# Designing an antibody against NADH dehydrogenase subunit E

The target, NADH dehydrogenase subunit E from Yoonia maricola: MKKLALTAVLTFATVISAGHLSAQTALKDVAKVRDGIIFVGMAYEISERCDSINARLFRGLNYLQSLRSHARDLGYSEAEIDAYINDDAEKDRLEGIARRQLADLGVIRGDEATYCSVGRAQMDANTRVGWLLR

The starting Fv, with heavy (HC) and light (LC) chains each numbered sequentially: VH: EVQLVESGGGLVQPGGSLRLSCAASGFDVLFREIHWVRQAPGKGLEWVAYISSFIGSISYADSVKGRFTISADTSKNTAYLQMNSLRAEDTAVYYCARDRGLYPFRGGLDYWGQGTLVTVSS VL: DIQMTQSPSSLSASVGDRVTITCRASQSISDKLAWYQQKPGKAPKLLIYSASRLQSGVPSRFSGSGSGTDFTLTISSLQPEDFATYYCQQTAYTPRTFGQGTKVEIK

In silico complex, binder last:
């Protein structure tokens, strides 16, 4: 009789935990994933606009794969992760944030020299963005 | 320099199949979306499909879904469009093109191939 | 699917004219609009991306404006090489829908 009651309680608690994790936090609100995609976007925008700075494209790929692995470790399915990274409205939102952060760092749209200056400062400071550049 | 070269077009009977190739140079197809866009004789542009090898994403226009399959071989730097169950309305010049955006951005199709003609006729 | 409606479907103009072409989306696409030029027998050429950004190598007489649902391509002083068909394309969502085109002809 004692073993049956304990077993039932543990089984029920395990089911509840799994269901609550997947229902309670949207991937767009997982800071490490959201911010990581923004950093990749910032680096790629710098490389597109500054001829003397190149993106480390394979490093960016590996970094994005690490963010996918992080989401998987939090209990998101491959389908949930794929739906997030392909969400067109979310990509637009993250692009806007990335461009706003570049402007805050001193980028002036249409002015290549400001992209190059910000890119070099990021590399010199060894930020995540700078780590994606060479 | 960035180049895209289509091949594999030709004349085919209704219900037949063709495979189009898009050989890319000057960039790595792993990192850029590759799109197929078609244009029927005397008509406008119609988007067909894209592939992103970078994030493993594929999408099709409803008019071709279930009949066409886009793929890429990144080791050959080439994208493909397998066209099955072809119909007369699939008659068009087929272009492959690259999107200028790196993930997560999208921008527009900045480089296009010359196009390859597909004619579906009895 | 997002419908893209271009206006006008054709126009006649003279060299030196200011030409305006509009493109309307059936729902908001933010600034995710591209403009293309196509000459007979040739592949399209990208002119404008992100509604207003000029593609490298495109003459500065081309400009784009708009956001949301209403977009405009402007040619400030039409040149002989600008007689072509122009297409808009939304790049926000799949399917990445094109407008039906605007043919610009010599008057």
């Amino acid at each position: 009789m004692k073993k049956l009651a304990l077993t039932a309680v543990l089984t029920f608690a395990t089911v509840i935990s799994a269901g609550h994790l997947s229902a309670q936090t949207a991937l767009k609100d997982v800071a490490k994933v959201r911010d990581g995609i923004i950093f990749v976007g910032m680096a790629y925008e710098i490389s597109e606009r500054c001829d003397s700075i190149n993106a480390r494209l394979f490093r960016g790929l590996n970094y994005l794969q690490s963010l996918r692995s992080h989401a998987r470790d939090l209990g998101y399915s491959e389908a949930e992760i794929d739906a997030y990274i392909n969400d067109d409205a979310e990509k637009d939102r993250l692009e806007g944030i990335a461009r706003r952060q570049l402007a805050d760092l001193g980028v002036i749209r249409g002015d290549e020299a400001t992209y190059c200056s910000v890119g070099r400062a990021q590399m010199d400071a060894n930020t995540r963005v700078g780590w994606l550049l060479r | 320099e960035v180049q895209l070269v289509e091949s594999g077009g030709g004349l085919v009977q209704p219900g037949g199949s063709l495979r189009l190739s898009c050989a890319a140079s000057g960039f790595d197809v792993l990192f850029r979306e590759i799109h197929w866009v078609r244009q029927a004789p005397g008509k406008g542009l119609e988007w067909v499909a894209y592939i992103s090898s970078f994030i493993g994403s594929i999408s099709y226009a409803d008019s071709v879904k279930g009949r066409f399959t886009i793929s890429a071989d990144t080791s050959k730097n080439t994208a493909y469009l397998q066209m099955n169950s072809l119909r007369a309305e699939d008659t068009a010049v087929y272009y492959c093109a690259r999107d200028r955006g790196l993930y997560p951005f999208r921008g527009g199709l900045d480089y296009w191939g010359q196009g390859t003609l597909v004619t579906v006729s009895s | 699917d997002i419908q893209m409606t271009q206006s006008p479907s054709s126009l006649s103009a003279s060299v030196g004219d200011r030409v305006t072409i509009t493109c309307r989306a059936s729902q908001s696409i933010s600034d995710k609009l591209a403009w293309y030029q196509q000459k007979p027998g040739k592949a399209p050429k990208l002119l404008i991306y992100s509604a207003s950004r000029l593609q490298s190598g495109v003459p500065s007489r081309f400009s784009g404006s708009g956001s949301g649902t209403d977009f405009t391509l402007t040619i400030s002083s039409l040149q002989p090489e600008d007689f072509a068909t122009y297409y808009c394309q939304q790049t926000a969502y799949t399917p990445r829908t094109f407008g039906q085109g605007t043919k610009v002809e010599i008057k």

All structures and outcomes here are computed rather than measured, with each effect reflecting how a prediction model rates the interface.

## The heavy-chain loops and CDR-L3

What happens when HC L30→R, R100→K and G107→R are combined with LC R96→Y? Initially HC L30 rests against target F58 and HC R100 forms a salt bridge with target E48, while the other two make no steady contact.

The variant is predicted to bind more tightly and becomes the parent sequence. HC R107 forms salt bridges with target E45, E48 and E95, and LC Y96 hydrogen-bonds to target D88. HC R30 still meets target F58, while HC K100 only grazes target E48. A positive charge among the glutamates probably helps, though no change is tested alone.

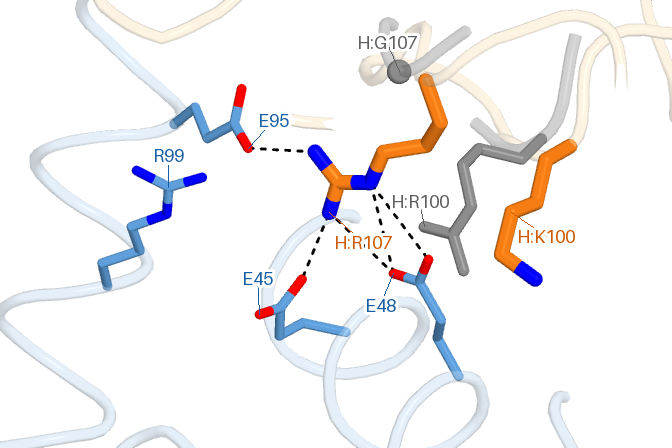
HC G107→R and R100→K, with old side chains in gray, new ones in orange, and target E45, E48, E95 and R99 in blue. Only one of the repeated predictions is pictured each time, with dashes for its possible hydrogen bonds; the text follows the consensus of the predictions, so the two can differ.

Does HC I58→T matter, given that this CDR-H2 isoleucine has no steady target contact?

The modelled interaction is essentially unchanged, so the parent sequence stays. Threonine also fails to engage the target, which probably explains the indifference.

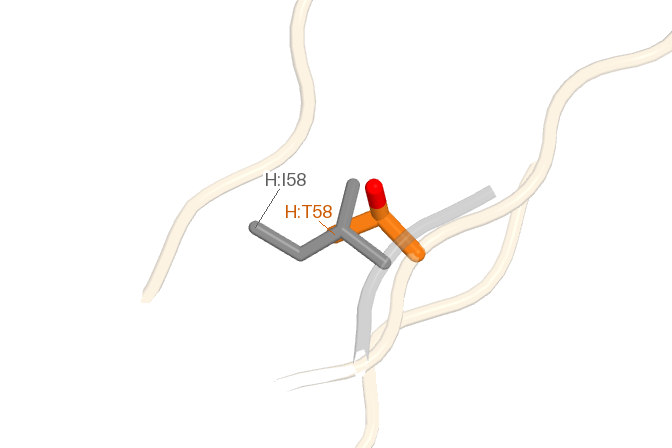
HC I58→T, with no target residue close enough to draw.

What does HC F54→G do, removing a ring that lies against target G60, L61 and L64?

It brings a predicted gain and is carried forward. The glycine backbone hydrogen-bonds to target Q65. Shedding the side chain may let CDR-H2 settle against this helix, outweighing the lost hydrophobic contact.

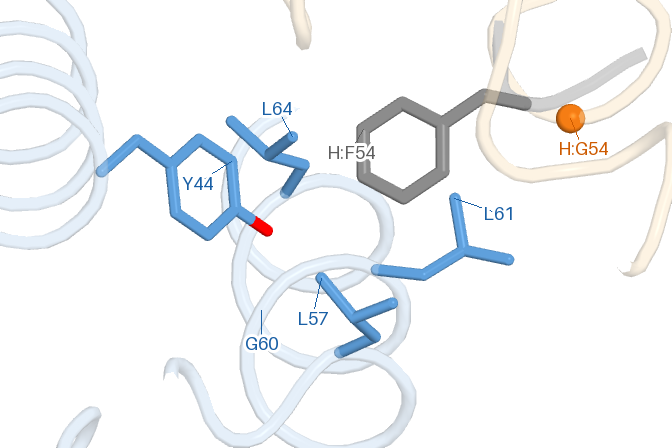
HC F54→G beside target Y44, L57, G60, L61 and L64.

## CDR-H3 and the surrounding loops

How do HC Y103→L and P104→I fare with LC R53→S? Both HC residues touch target I37 and K91, and the tyrosine also meets target L64 and I85, hydrogen-bonding to the latter's backbone. LC R53 lies against target R49 and near target R109, both positive like itself.

The variant scores about level with the parent sequence and is set aside. HC L103 moves to target Y44, G60, L61 and L64, HC I104 touches target I37 and L64, and LC S53 hydrogen-bonds to target R49. New packing and reduced repulsion may offset the tyrosine's lost contacts.

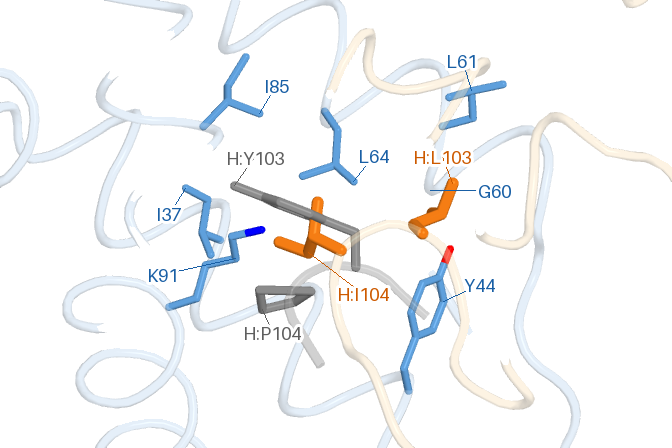
HC Y103→L and P104→I among target I37, Y44, G60, L61, L64, I85 and K91.

What about HC R106→I with LC Y93→T and Y96→R? The old residues all meet target D88: HC R106 through a salt bridge, LC Y93 by resting on it and on target A89, and LC Y96 only faintly.

The predicted loss is large, and the changes are dropped. LC T93 hydrogen-bonds to target D88 and LC R96 takes over the salt bridge, but the binder shifts, placing HC I106 against target Y44 and E48. HC L102 loses target Y44 and L57, and HC R107 loses target E45. The original trio may help hold the binder's orientation.

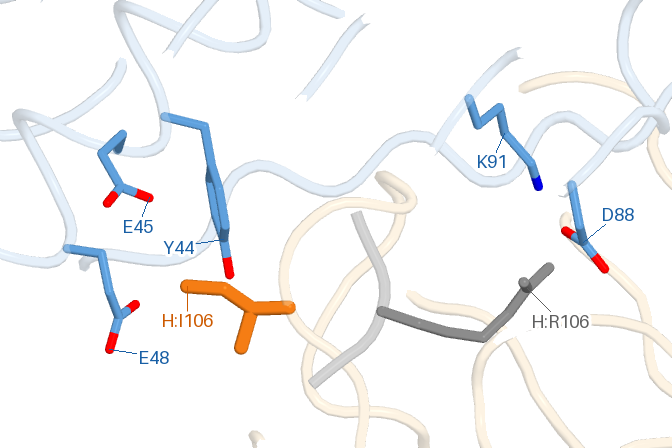
HC R106→I with target Y44, E45, E48, D88 and K91.

What follows from HC Y103→F, P104→L and R107→G plus LC R53→S? HC Y103 and P104 sit against target I37 and K91, HC R107 pairs with target E45, E48 and E95, and LC R53 abuts target R49.

This variant is expected to be a weaker binder and is not kept. HC F103 retains much of the packing but loses the hydrogen bond to target I85, HC L104 adds target L94 and E95, and LC S53 just brushes target R109. HC G107 makes no steady contact, so the missing salt bridges are a likely cause.

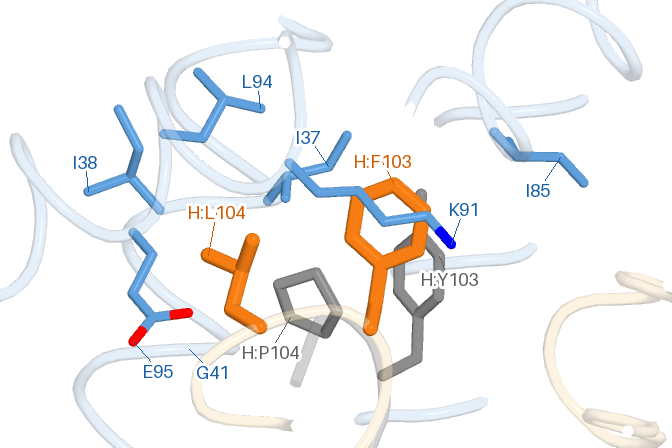
HC Y103→F and P104→L near target I37, I85, K91, L94 and E95.

Where do HC S53→T, G54→A and R107→L lead? The serine has no steady partner, the glycine bonds to target Q65, and the arginine engages the target's glutamate cluster.

The modelled interaction gets much weaker, and the parent sequence stands. HC T53 remains unengaged, while HC A54 and L107 scarcely reach target L61 and R99, respectively. Losing the salt bridges and the backbone hydrogen bond together probably accounts for the drop.

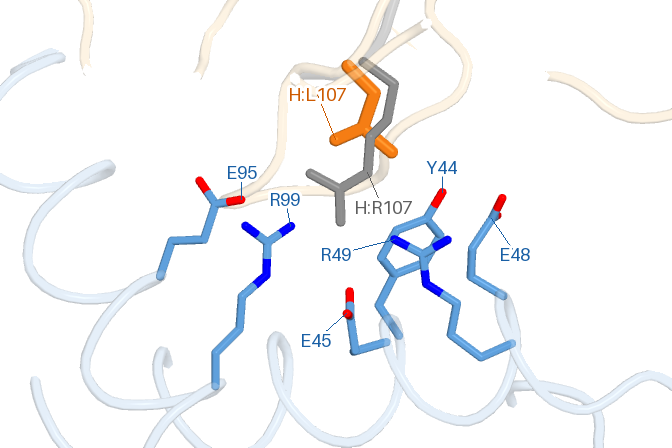
HC R107→L with target Y44, E45, E48, R49, E95 and R99.

What does HC G54→L do on its own, where the backbone currently bonds to target Q65?

The variant is predicted to bind more weakly, so glycine stays. Leucine contacts target L61, but the hydrogen bond disappears. With both phenylalanine and leucine scoring below glycine, backbone access or flexibility seems to matter more here than hydrophobic bulk.

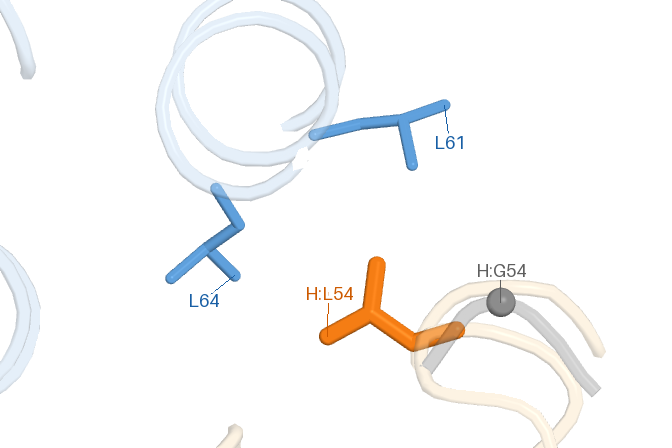
HC G54→L next to target L61 and L64.

How does CDR-H3 respond to HC Y103→L, P104→A, R106→L and R107→Q? The first two residues contact target I37 and K91, while the arginines pair with target D88 and the glutamate cluster.

The variant scores far below the parent sequence and is discarded. The model cannot place it reliably, so its contacts are unknown. Removing positive charges that face acidic residues, while also altering the loop's packing, is a plausible cause.

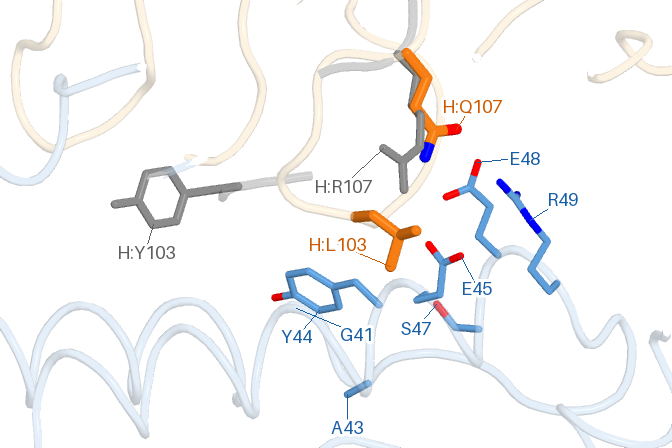
HC Y103→L and R107→Q, laid onto the parent sequence's pose, near target Y44, E45, E48 and R49.

## The light-chain edge, CDR-H1 and CDR-H3

What is the effect of LC S52→D, at a CDR-L2 serine that currently has no steady contact?

Predicted binding stays about the same, and serine is retained. The aspartate forms a salt bridge with target R109. That residue sits in a loop, where mobility and competing water may make such a pair worth little.

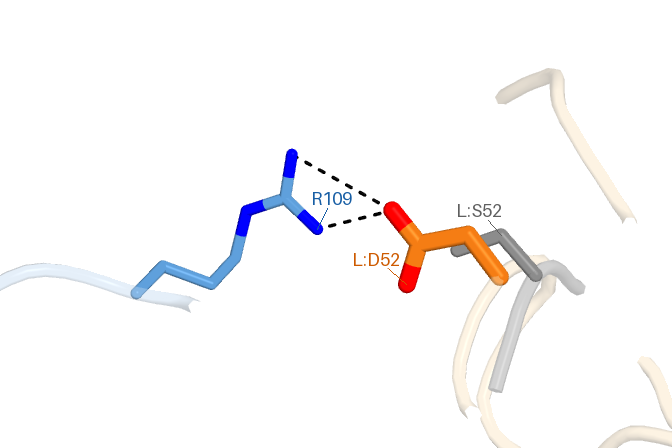
LC S52→D beside target R109.

What if HC R30→S and Y103→F accompany LC K32→D and Y93→V? HC R30 now touches target L61, HC Y103 bonds to the backbone of target I85, LC K32 pairs with target D92 and E95, and LC Y93 covers target D88 and A89.

A large predicted loss rules this variant out. Its placement is too uncertain for contacts to be read. Putting an aspartate where lysine faced acidic residues could cause repulsion, though the other changes may contribute.

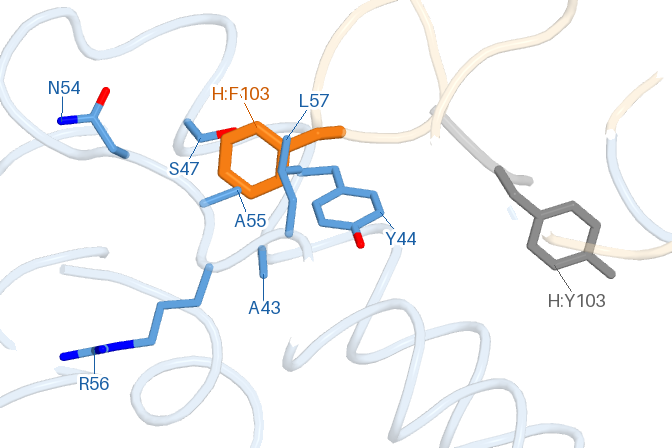
HC Y103→F, laid onto the parent sequence's pose, near target Y44, A55, R56 and L57.

What comes of HC R32→Y and P104→I with LC R53→S? HC R32 has no steady contact, HC P104 touches target I37 and K91, and LC R53 sits close to target R49 and R109.

The variant is expected to be a stronger binder and becomes the parent sequence. HC I104 rests on target K91, and LC S53 trades likely repulsion for a hydrogen bond to target R49. HC Y103 relocates, gaining target V40 and a bond to the backbone of target L57. The same 104 and 53 changes gave no gain alongside HC Y103→L, so the tyrosine may matter. HC Y32 makes no steady contact, but an indirect role remains possible.

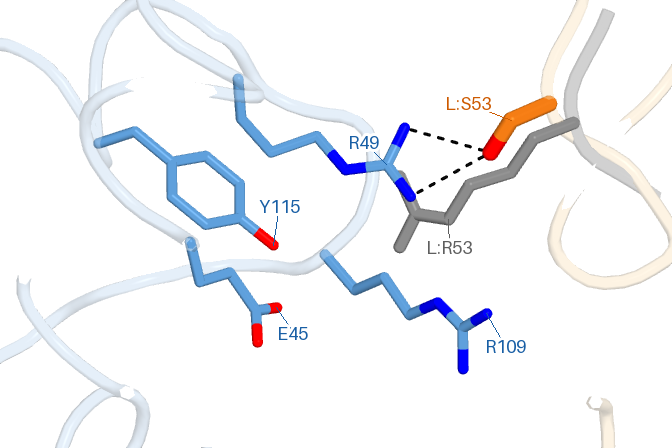
LC R53→S with target E45, R49, R109 and Y115.

How much does LC D31→Y matter, when the aspartate forms salt bridges with target R99 and R109?

The prediction hardly moves, and the change is not adopted. Tyrosine makes no steady contact, so these salt bridges seem to contribute little overall.

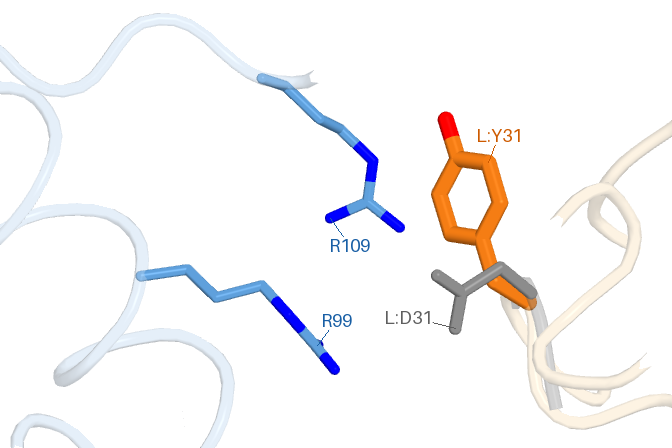
LC D31→Y near target R99 and R109.

What does HC F105→D do to a CDR-H3 position whose ring nestles against target V40, G41, Y44 and E95?

The variant is predicted to bind far more weakly, so phenylalanine remains. Aspartate still touches target Y44 but puts negative charge beside target E95, and HC R107 loses its salt bridges to target E48 and E95. Lost packing and charge repulsion probably both contribute.

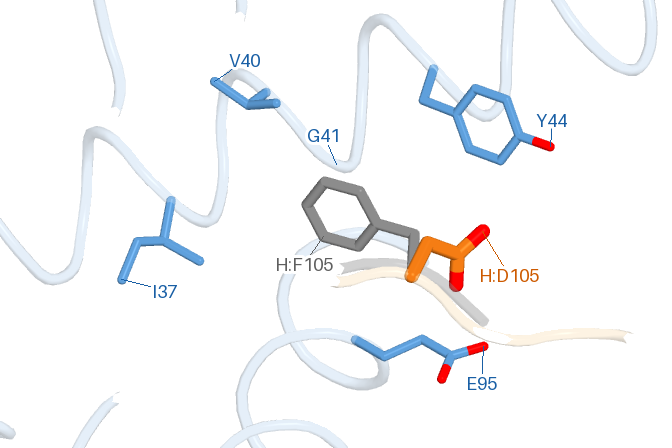
HC F105→D among target I37, V40, G41, Y44 and E95.

## The whole interface

The best design carries HC L30→R, R32→Y, F54→G, R100→K, P104→I and G107→R, with LC R53→S and R96→Y. Its interface is confidently modelled, and it is predicted to bind far more tightly than the starting Fv.

Its sequence: VH: EVQLVESGGGLVQPGGSLRLSCAASGFDVRFYEIHWVRQAPGKGLEWVAYISSGIGSISYADSVKGRFTISADTSKNTAYLQMNSLRAEDTAVYYCARDKGLYIFRRGLDYWGQGTLVTVSS VL: DIQMTQSPSSLSASVGDRVTITCRASQSISDKLAWYQQKPGKAPKLLIYSASSLQSGVPSRFSGSGSGTDFTLTISSLQPEDFATYYCQQTAYTPYTFGQGTKVEIK

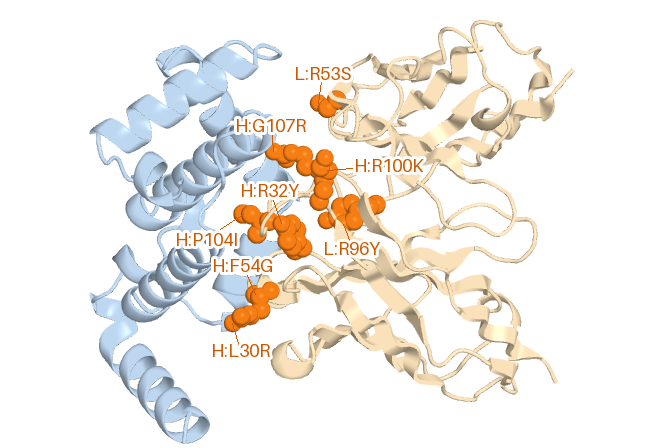
The final complex, with the target pale blue, the binder pale orange, and side chains that differ from the start as orange spheres.

What does this target want from a binder? The predictions favor positive side chains facing its acidic helices: HC R107 at target E48 and E95, HC R106 at target D88, and LC K32 at target D92 and E95, although these were only changed in combinations. They also favor aromatic packing, with HC F105 against target V40, G41 and Y44 and, less certainly, HC Y103 along target L57, L61 and L64. Glycine suits HC 54, whose backbone meets target Q65, and a small neutral residue may suit LC 53, beside target R49.

The predictions argue against bulk at HC 54, an acid at HC 105 or probably LC 32, and stripping the arginines from HC 106 and 107. Salt bridges to target R99 and R109 appear to offer little.